# Side-chain swaps in a minibinder against YecD

The site on YecD, an isochorismatase family protein from Enterobacteriaceae, posed a mixed chemical problem. A strand offered backbone groups that needed hydrogen-bond partners, while the surrounding helices and loops set hydrophobic side chains close to charged ones. A 63-residue minibinder had to suit all of these at once.

Target sequence: MTKTACDAFYRTTLDSLLKQNEINELVVCGCATDYCVDTTVKNGVSRGYAITVASDAHTTADRTSVSAEALIQHHNEVWANLSIPAIRWR

Starting binder: QYLDFSDEQMSGLENAFREHRESASKKTVFYILVHGMSDKIVRRIKAMARRYLGEDAKILFIQ

Predicted structure:
Amino acid sequence: MTKTACDAFYRTTLDSLLKQNEINELVVCGCATDYCVDTTVKNGVSRGYAITVASDAHTTADRTSVSAEALIQHHNEVWANLSIPAIRWR
Amino acid sequence: QYLDFSDEQMSGLENAFREHRESASKKTVFYILVHGMSDKIVRRIKAMARRYLGEDAKILFIQ
């Protein structure tokens, strides 16, 4: 089946694999801030993982109505308001 | 157009890998979403991971 969501947990064995190896703490980084990063952060929390976001280690592109910089800052704000921990790697 | 990490982000990631290798916990996993990154940057991240973390399961590359 073609993956139709930015959630690596959706219809995959990833959740089972992580639990079999007793992995419950994930630090999330990468791209894109407003797509797969956001989806993975929120769905990981819902699945009971201890999610931390590297707040200076996610990227995206300019969108039609909003800059990449604004998207990055906005998502960091949203995640903080949801009590999702953040770290900075710089 | 690619969504590559900047040089500063690459340096930060390298430092995080090095510090994690020195950690006693070892239960934290790096979850790295790379779908929009260039092959060059993905290869660099994988090379850094091999150098500092070895071939263990402390890192997930998600495409």
């Amino acid at each position: 089946m073609t993956k139709t969501a930015c959630d690596a947990f959706y219809r995959t064995t990833l959740d089972s694999l992580l639990k079999q190896n007793e992995i419950n703490e994930l630090v999330v980084c990468g791209c894109a801030t407003d797509y797969c990063v956001d989806t993975t952060v929120k769905n990981g929390v819902s699945r009971g993982y201890a999610i931390t976001v590297a707040s200076d280690a996610h990227t995206t592109a300019d969108r039609t109505s909003v800059s990449a910089e604004a998207l990055i800052q906005h998502h960091n704000e949203v995640w903080a308001n949801l009590s999702i921990p953040a770290i900075r790697w710089r | 157009q690619y969504l590559d990490f900047s040089d500063e982000q690459m340096s930060g990631l390298e430092n995080a890998f090095r510090e994690h290798r020195e950690s006693a916990s070892k239960k934290t996993v790096f979850y790295i979403l790379v779908h929009g990154m260039s092959d060059k940057i993905v290869r660099r991240i994988k090379a850094m991971a091999r150098r500092y973390l070895g071939e263990d399961a402390k890192i997930l590359f998600i495409q």

Every structure here was a computer model, and every outcome was predicted from such models rather than measured. Each candidate carried swaps in the binder and was compared with the template, the best design up to that point.

## V29Y/G36I

Binder V29, in the first strand, lay against target I23 and L26 and paired its backbone with target E25 and V27. Loop residue G36 grazed target C31. Compared with the template, the swaps produced much looser predicted binding. Y29 touched target E25 and V27 but no longer paired with them, and I36 found no steady partner. The bulky ring may have pried the strands apart.

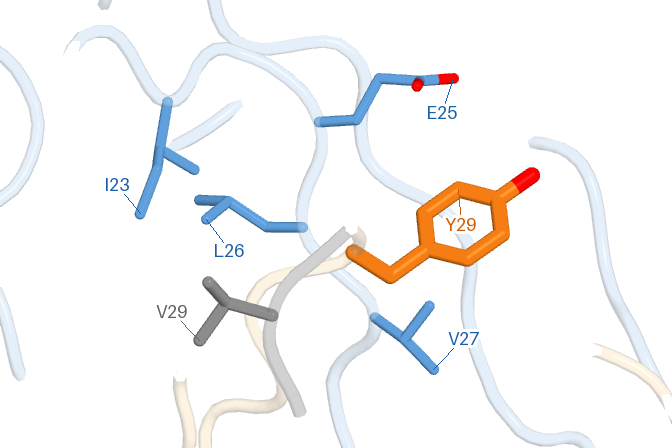
V29Y, with the old side chain in gray, the new one in orange, and target I23, E25, L26 and V27 in blue. Here and below, any dashes link polar atoms that lie close in one sampled model; only those that persist from model to model count as bonds in the text.

## K27P/F30Y

Binder K27, just before the first strand, brushed target E22, I23 and E25, while F30 rested on target W89. The verdict was greatly reduced predicted binding. The model gave no reliable pose from which to read contacts. Proline, rigid and lacking an amide hydrogen, may have distorted the entry to the strand.

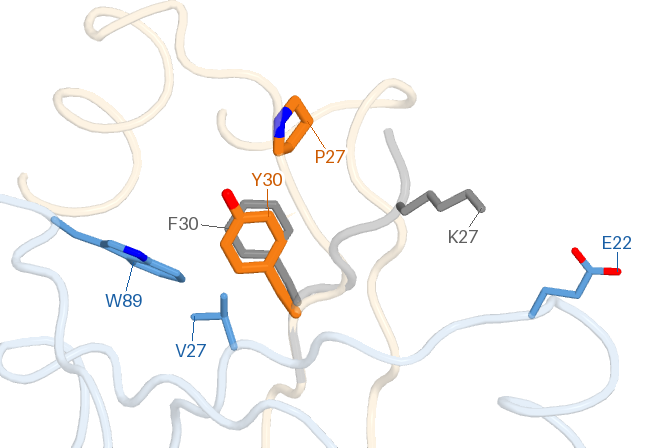
K27P/F30Y with target E22, V27 and W89.

## Y31E/I32L

Binder strand residue Y31 contacted target A8, F9, L14, L26, V28 and T40, and I32 lay on target C29. Carrying these swaps, the binder was about unchanged in predicted binding, and the template stayed. E31 kept its backbone bonds to target V27 and C29 but packed only against V28; L32 still met target C29. The ring appeared dispensable, although new contacts, including a salt bridge from binder K27 to target E22, may have compensated.

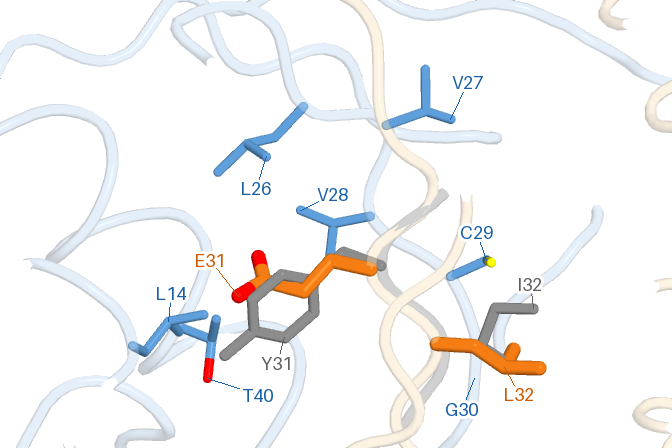
Y31E/I32L with target L14, L26, V28, C29 and T40.

## F5I/Q9A/A16G/H35Q

Binder loop residue F5 covered target C29, G30, A57 and T59. In the first helix, Q9 hydrogen-bonded to the backbone of target D56 and A16 met target W89, while loop residue H35 grazed target C31. Together the swaps produced far looser predicted binding than the template. The binder could not be placed confidently, perhaps because several supports went at once and glycine weakened the helix.

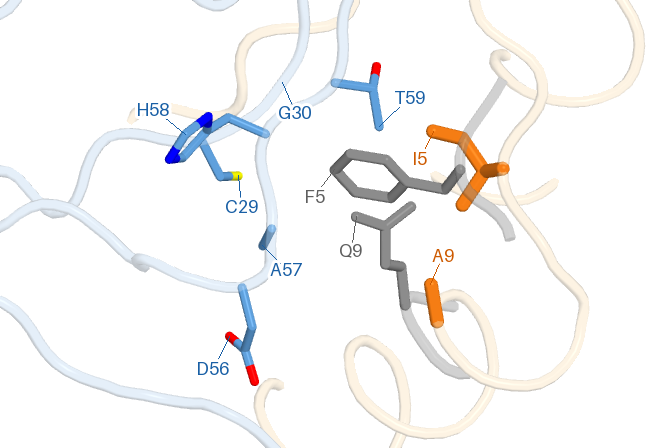
F5I and Q9A laid onto the earlier pose, with target C29, G30, D56, A57 and T59.

## F5Y/Y31L

Binder F5 sat by target G30, A57 and T59, and Y31 occupied the hydrophobic patch around target L14 and L26. The verdict was improved predicted binding, and this candidate became the template. Y5 added hydrogen bonds to the backbone of target G30 and A57. L31 kept the strand pairing and touched target L14, L26 and V28, while binder L60 reached target L17. Leucine plausibly fitted this aliphatic patch more easily, though neither swap was tested alone.

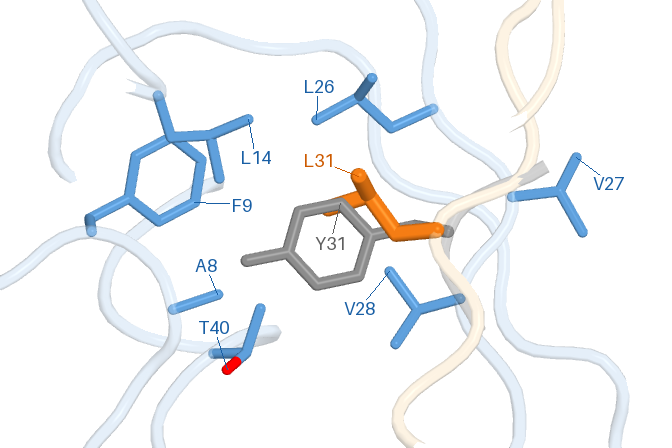
Y31L with target A8, F9, L14, L26, V28 and T40.

## L13I/L33Y

Binder helix residue L13 touched target W89, and strand residue L33 nestled against target C36 and V37. With these swaps, the binder was impaired in predicted binding. I13 kept its partner. Y33 hydrogen-bonded to target T40 and the A8 backbone, but binder L31 lost target L14 and binder L60 lost target L17. The new polar bonds may have come at the expense of hydrophobic packing.

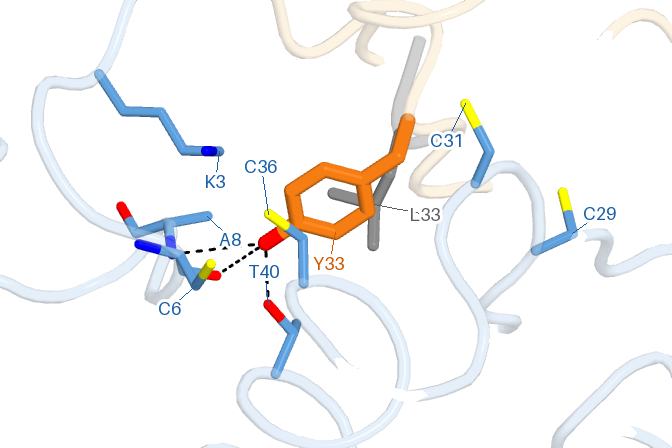
L33Y with target K3, A8, C36 and T40.

## L33Y/H35D/L60Y/I62T

Binder L33 met target C36 and V37, and H35 skimmed target C31. In the second strand, L60 and I62 touched target L17 and A8, respectively. The swaps produced looser predicted binding than the template. Y33 again bonded to target A8 and T40, Y60 lay on target L14, and D35 and T62 made only glancing contact. Tyrosine at 33 was a recurring suspect, but weaker packing at 62 could also have contributed.

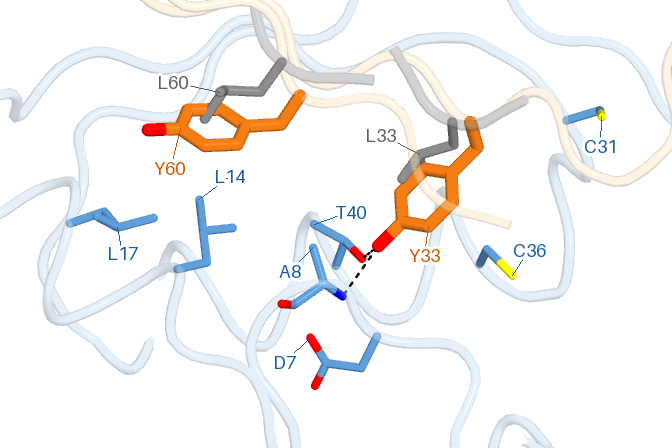
L33Y and L60Y with target A8, L14, L17, C36 and T40.

## T28N/M37R

Binder strand residue T28 hydrogen-bonded to target E25, and loop residue M37 covered target G30 and C31. The verdict was sharply reduced predicted binding. N28 scarcely reached target E25, R37 kept only target C31, and binder L3 lost target C31 and T60. Both the missing hydrogen bond and the charge placed beside a nonpolar contact were plausible causes.

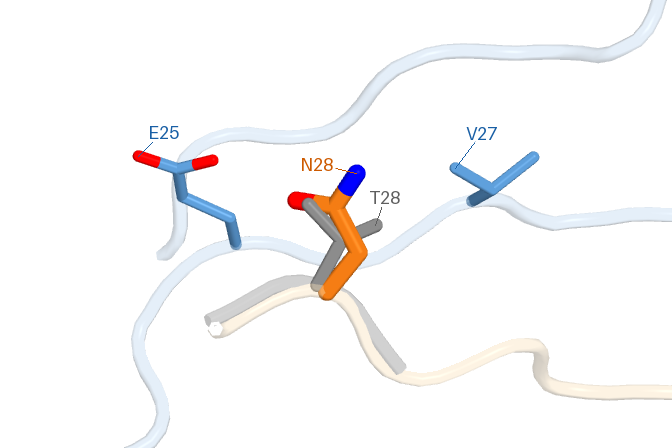
T28N with target E25 and V27.

## L31M/I62W

Binder L31 contacted target L14, L26 and V28, while I62 rested on target A8. Carrying this pair, the binder fell behind the template in predicted binding. M31 kept its backbone bonds but packed only against target L14. W62 spread over target M1, A8 and T12, and binder L60 lost target L17. The indole's reach apparently did not repay the lost aliphatic packing.

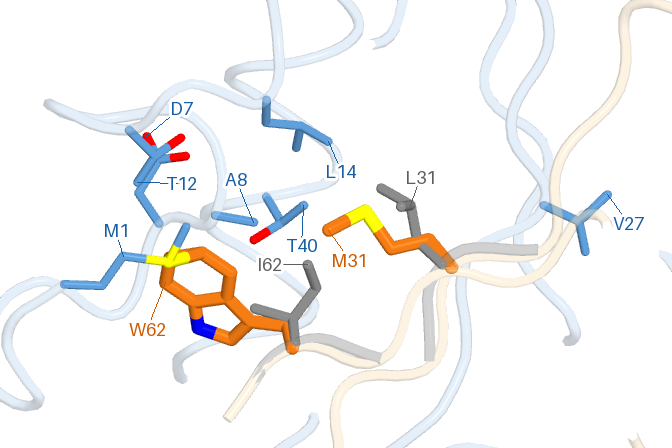
L31M/I62W with target M1, A8, T12 and L14.

## Q1M/I32F/V34F/I62A

Binder Q1 had no steady partner, I32 lay on target C29, V34 grazed target C31, and I62 met target A8. The swaps produced looser predicted binding than the template. F32 added target G30, while the new residues at 1 and 34 gained nothing. A62 hardly reached target A8, and binder L31 lost target L26. Shortening residue 62 may have removed useful support.

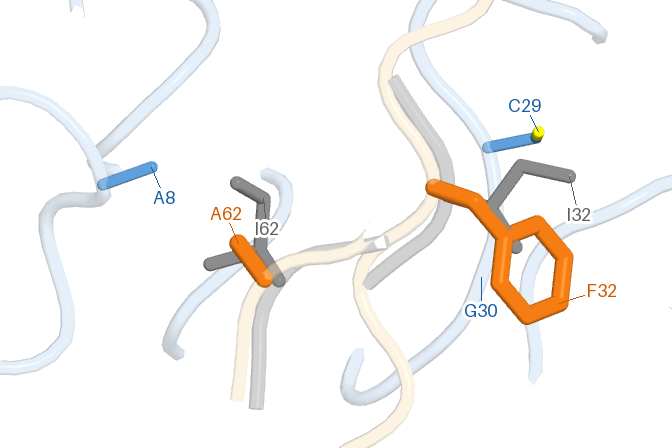
I32F and I62A with target A8, C29 and G30.

## Q9Y/A16F/T28K/F30Y

Binder Q9 bonded to the backbone of target D56, A16 touched target W89, T28 bonded to target E25, and F30 lay on target V27. The verdict was reduced predicted binding. Y9 packed along target A57 to T59, F16 added target V27, A54 and A57, and Y30 kept its partner. However, binder positions 5, 9 and 28 lost their hydrogen bonds, which probably outweighed the extra aromatic contact.

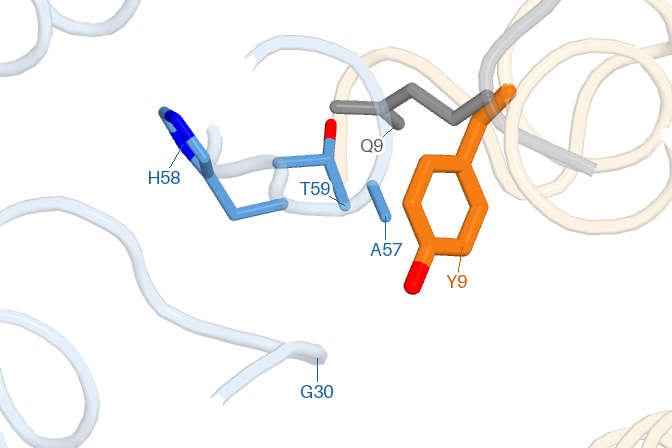
Q9Y, with the old binder laid onto the new pose, beside target G30, A57, H58 and T59.

## K27R/I32Q

Binder K27 skimmed target E22 through E25, and I32 rested on target C29. Carrying these swaps, the binder was improved in predicted binding and became the template. R27 only brushed target I23 and E25, Q32 kept target C29, and binder A16 lost target W89. Arginine may suit this acidic stretch, but the contacts did not explain the gain.

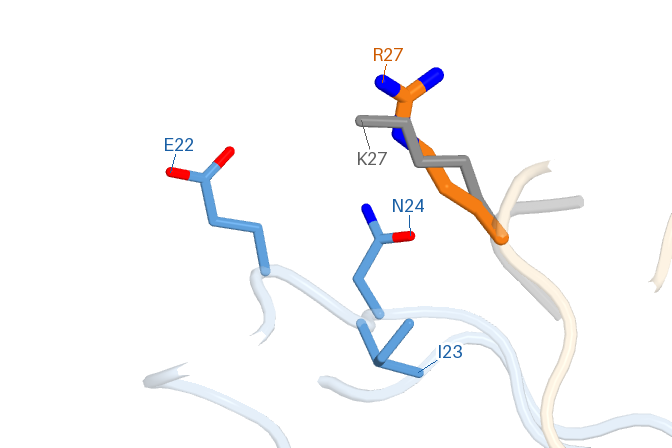
K27R with target E22, I23 and N24.

## Y5F/E8M

Binder Y5 hydrogen-bonded to the backbone of target G30 and A57, whereas helix residue E8 had no lasting contact. The swaps produced roughly equivalent predicted binding and were not kept. F5 lost those bonds but still covered target G30, A57, H58 and T59, and M8 grazed target D56. The ring seemed to matter more than its hydroxyl.

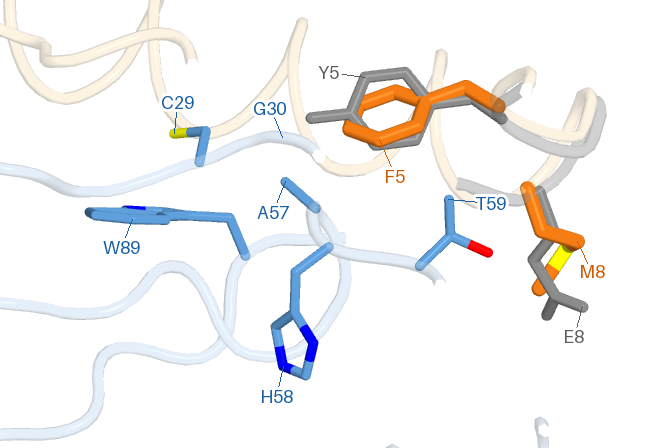
Y5F/E8M with target G30, A57, H58, T59 and W89.

## E8L/F61K

Binder E8 lacked a steady partner, and F61, in the second strand, paired its backbone with target M1. The verdict was greatly reduced predicted binding. L8 remained unengaged and K61 kept the pairing, though binder L3 lost target T60. The contacts explained little; F61 may have supported the binder's own fold.

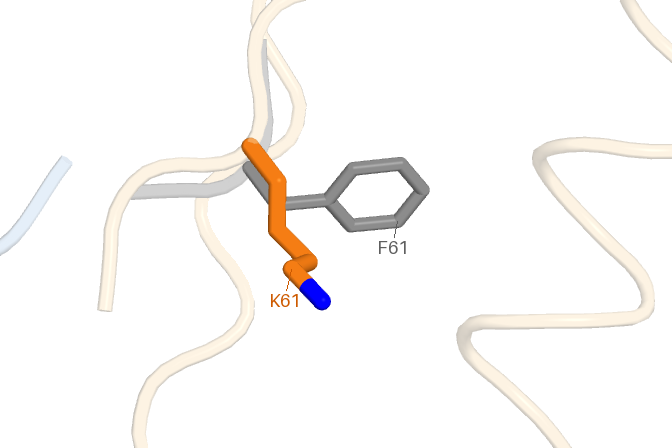
F61K, with no target residue near enough to be drawn.

## L31F/F61V

Binder L31 lay against target L14 and L26, and F61 paired with target M1. With these swaps, the binder was severely impaired in predicted binding. F31 touched target A8, L14, V28 and T40 but left L26, and V61 had no stable contact. Since the starting design had accommodated a ring at 31, losing F61 was perhaps the likelier cause.

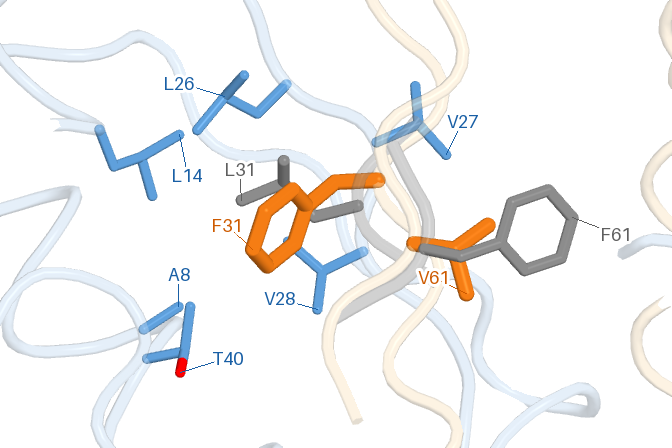
L31F/F61V with target A8, L14, L26, V28 and T40.

## Y5D/L31F/Q32G/F61W

Binder Y5 covered the target loop around A57, L31 met target L14 and L26, Q32 touched target C29, and F61 paired with target M1. The swaps produced far looser predicted binding than the template, with no dependable pose. Aspartate removed the ring at 5, and glycine probably destabilized the pairing strand, but the effects could not be separated.

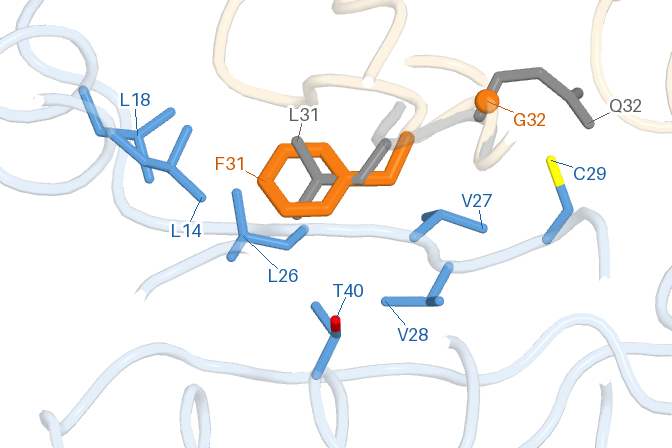
L31F and Q32G with target L14, L26, V27, V28 and C29.

## L13K/E19D

In the binder's first helix, L13 now rested on target C29 and A57, and E19 brushed target I87 and R88. The verdict was strongly reduced predicted binding. The pose shifted, leaving K13 against target W89 and R90 and near the like charge of R88, while D19 had no steady partner. Trading a hydrophobic contact for charge repulsion was the likely cost.

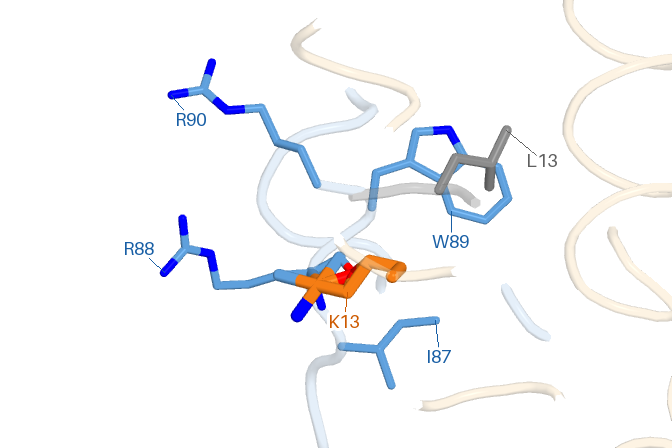
L13K, with the old binder laid onto the new pose, beside target I87, R88, W89 and R90.

## Y5F/H20V/I41M/Q63N

Binder Y5 bonded to target G30 and A57, and helix residue H20 grazed target V27. I41, in the second helix, had no steady target contact, and terminal Q63 paired with target M1. Carrying these swaps, the binder was improved in predicted binding and became the template. F5 kept the ring's packing, V20 brushed target V27 and I87, and M41 stayed unengaged. N63 extended the backbone pairing to target K3, which may have helped, although no swap was isolated.

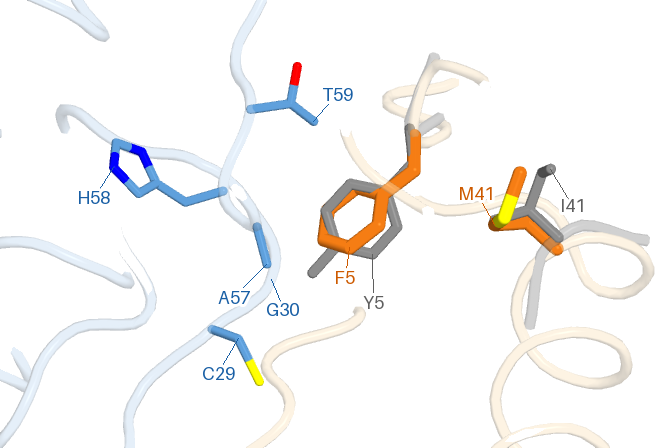
Y5F and I41M with target C29, G30, A57, H58 and T59.

## L31M/M37Y

Binder L31 touched target L14 and L26, and M37 covered target G30 and C31. Compared with the template, the swaps produced much looser predicted binding. M31 lost target L14. Y37 hydrogen-bonded to target G30, C31 and T59, but binder F5 lost target G30 and H58. The tyrosine may have crowded F5 while methionine filled its own patch less well.

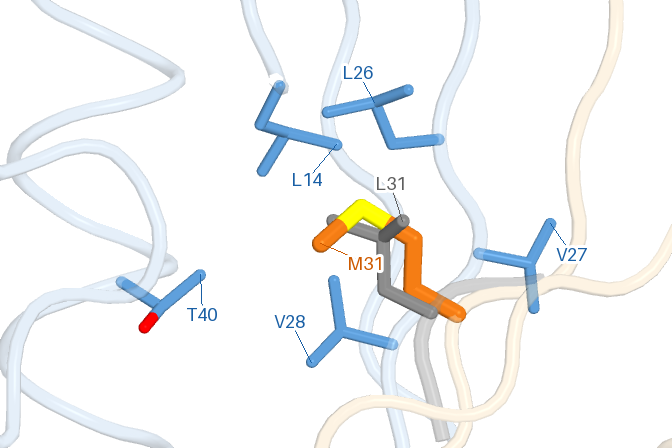
L31M with target L14, L26, V27, V28 and T40.

## H20V/K27R/Y31L/I32Q/I41M/Q63N

The best design was the Y5F/H20V/I41M/Q63N candidate. It inherited Y31L and K27R/I32Q, returned position 5 to phenylalanine, and was predicted to bind far better than the start, with a confidently modelled interface.

Final binder: QYLDFSDEQMSGLENAFREVRESASKRTVFLQLVHGMSDKMVRRIKAMARRYLGEDAKILFIN

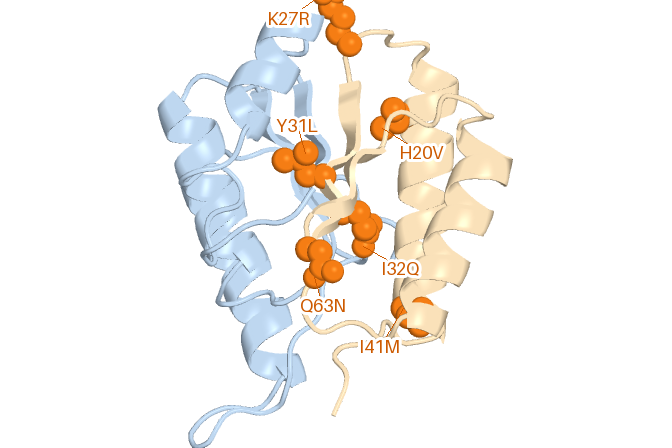
The final complex, with the target in pale blue, the binder in pale orange, and side chains that differ from the start as orange spheres.

## What the predictions favored

The predictions favored a binder strand whose positions 27, 29, 31 and 33 paired with the backbone of target E25 through C31. Its preferred side chains were valine at 29, leucine at 31 against target L14 and L26, and leucine at 33 against target C36 and V37. At the acidic end, binder T28 hydrogen-bonded to target E25, and R27 formed a salt bridge with target E22 in the final model.

Around that strand, the models favored leucine at binder positions 3 and 13, phenylalanine or tyrosine at 5, and methionine at 37. In the second strand they favored hydrophobic L60, F61 and I62, with the binder's tail pairing along target M1 and K3.

Because swaps always came in groups, individual liabilities remained inferences. The predictions argued against tyrosine at 29, 33 or 37, methionine at 31, positive charge at 13 or 37, replacing T28 or F61, and proline or glycine in or beside the pairing strand. Larger side chains often gained contacts, yet those candidates tended to fare worse when existing packing or hydrogen bonds gave way.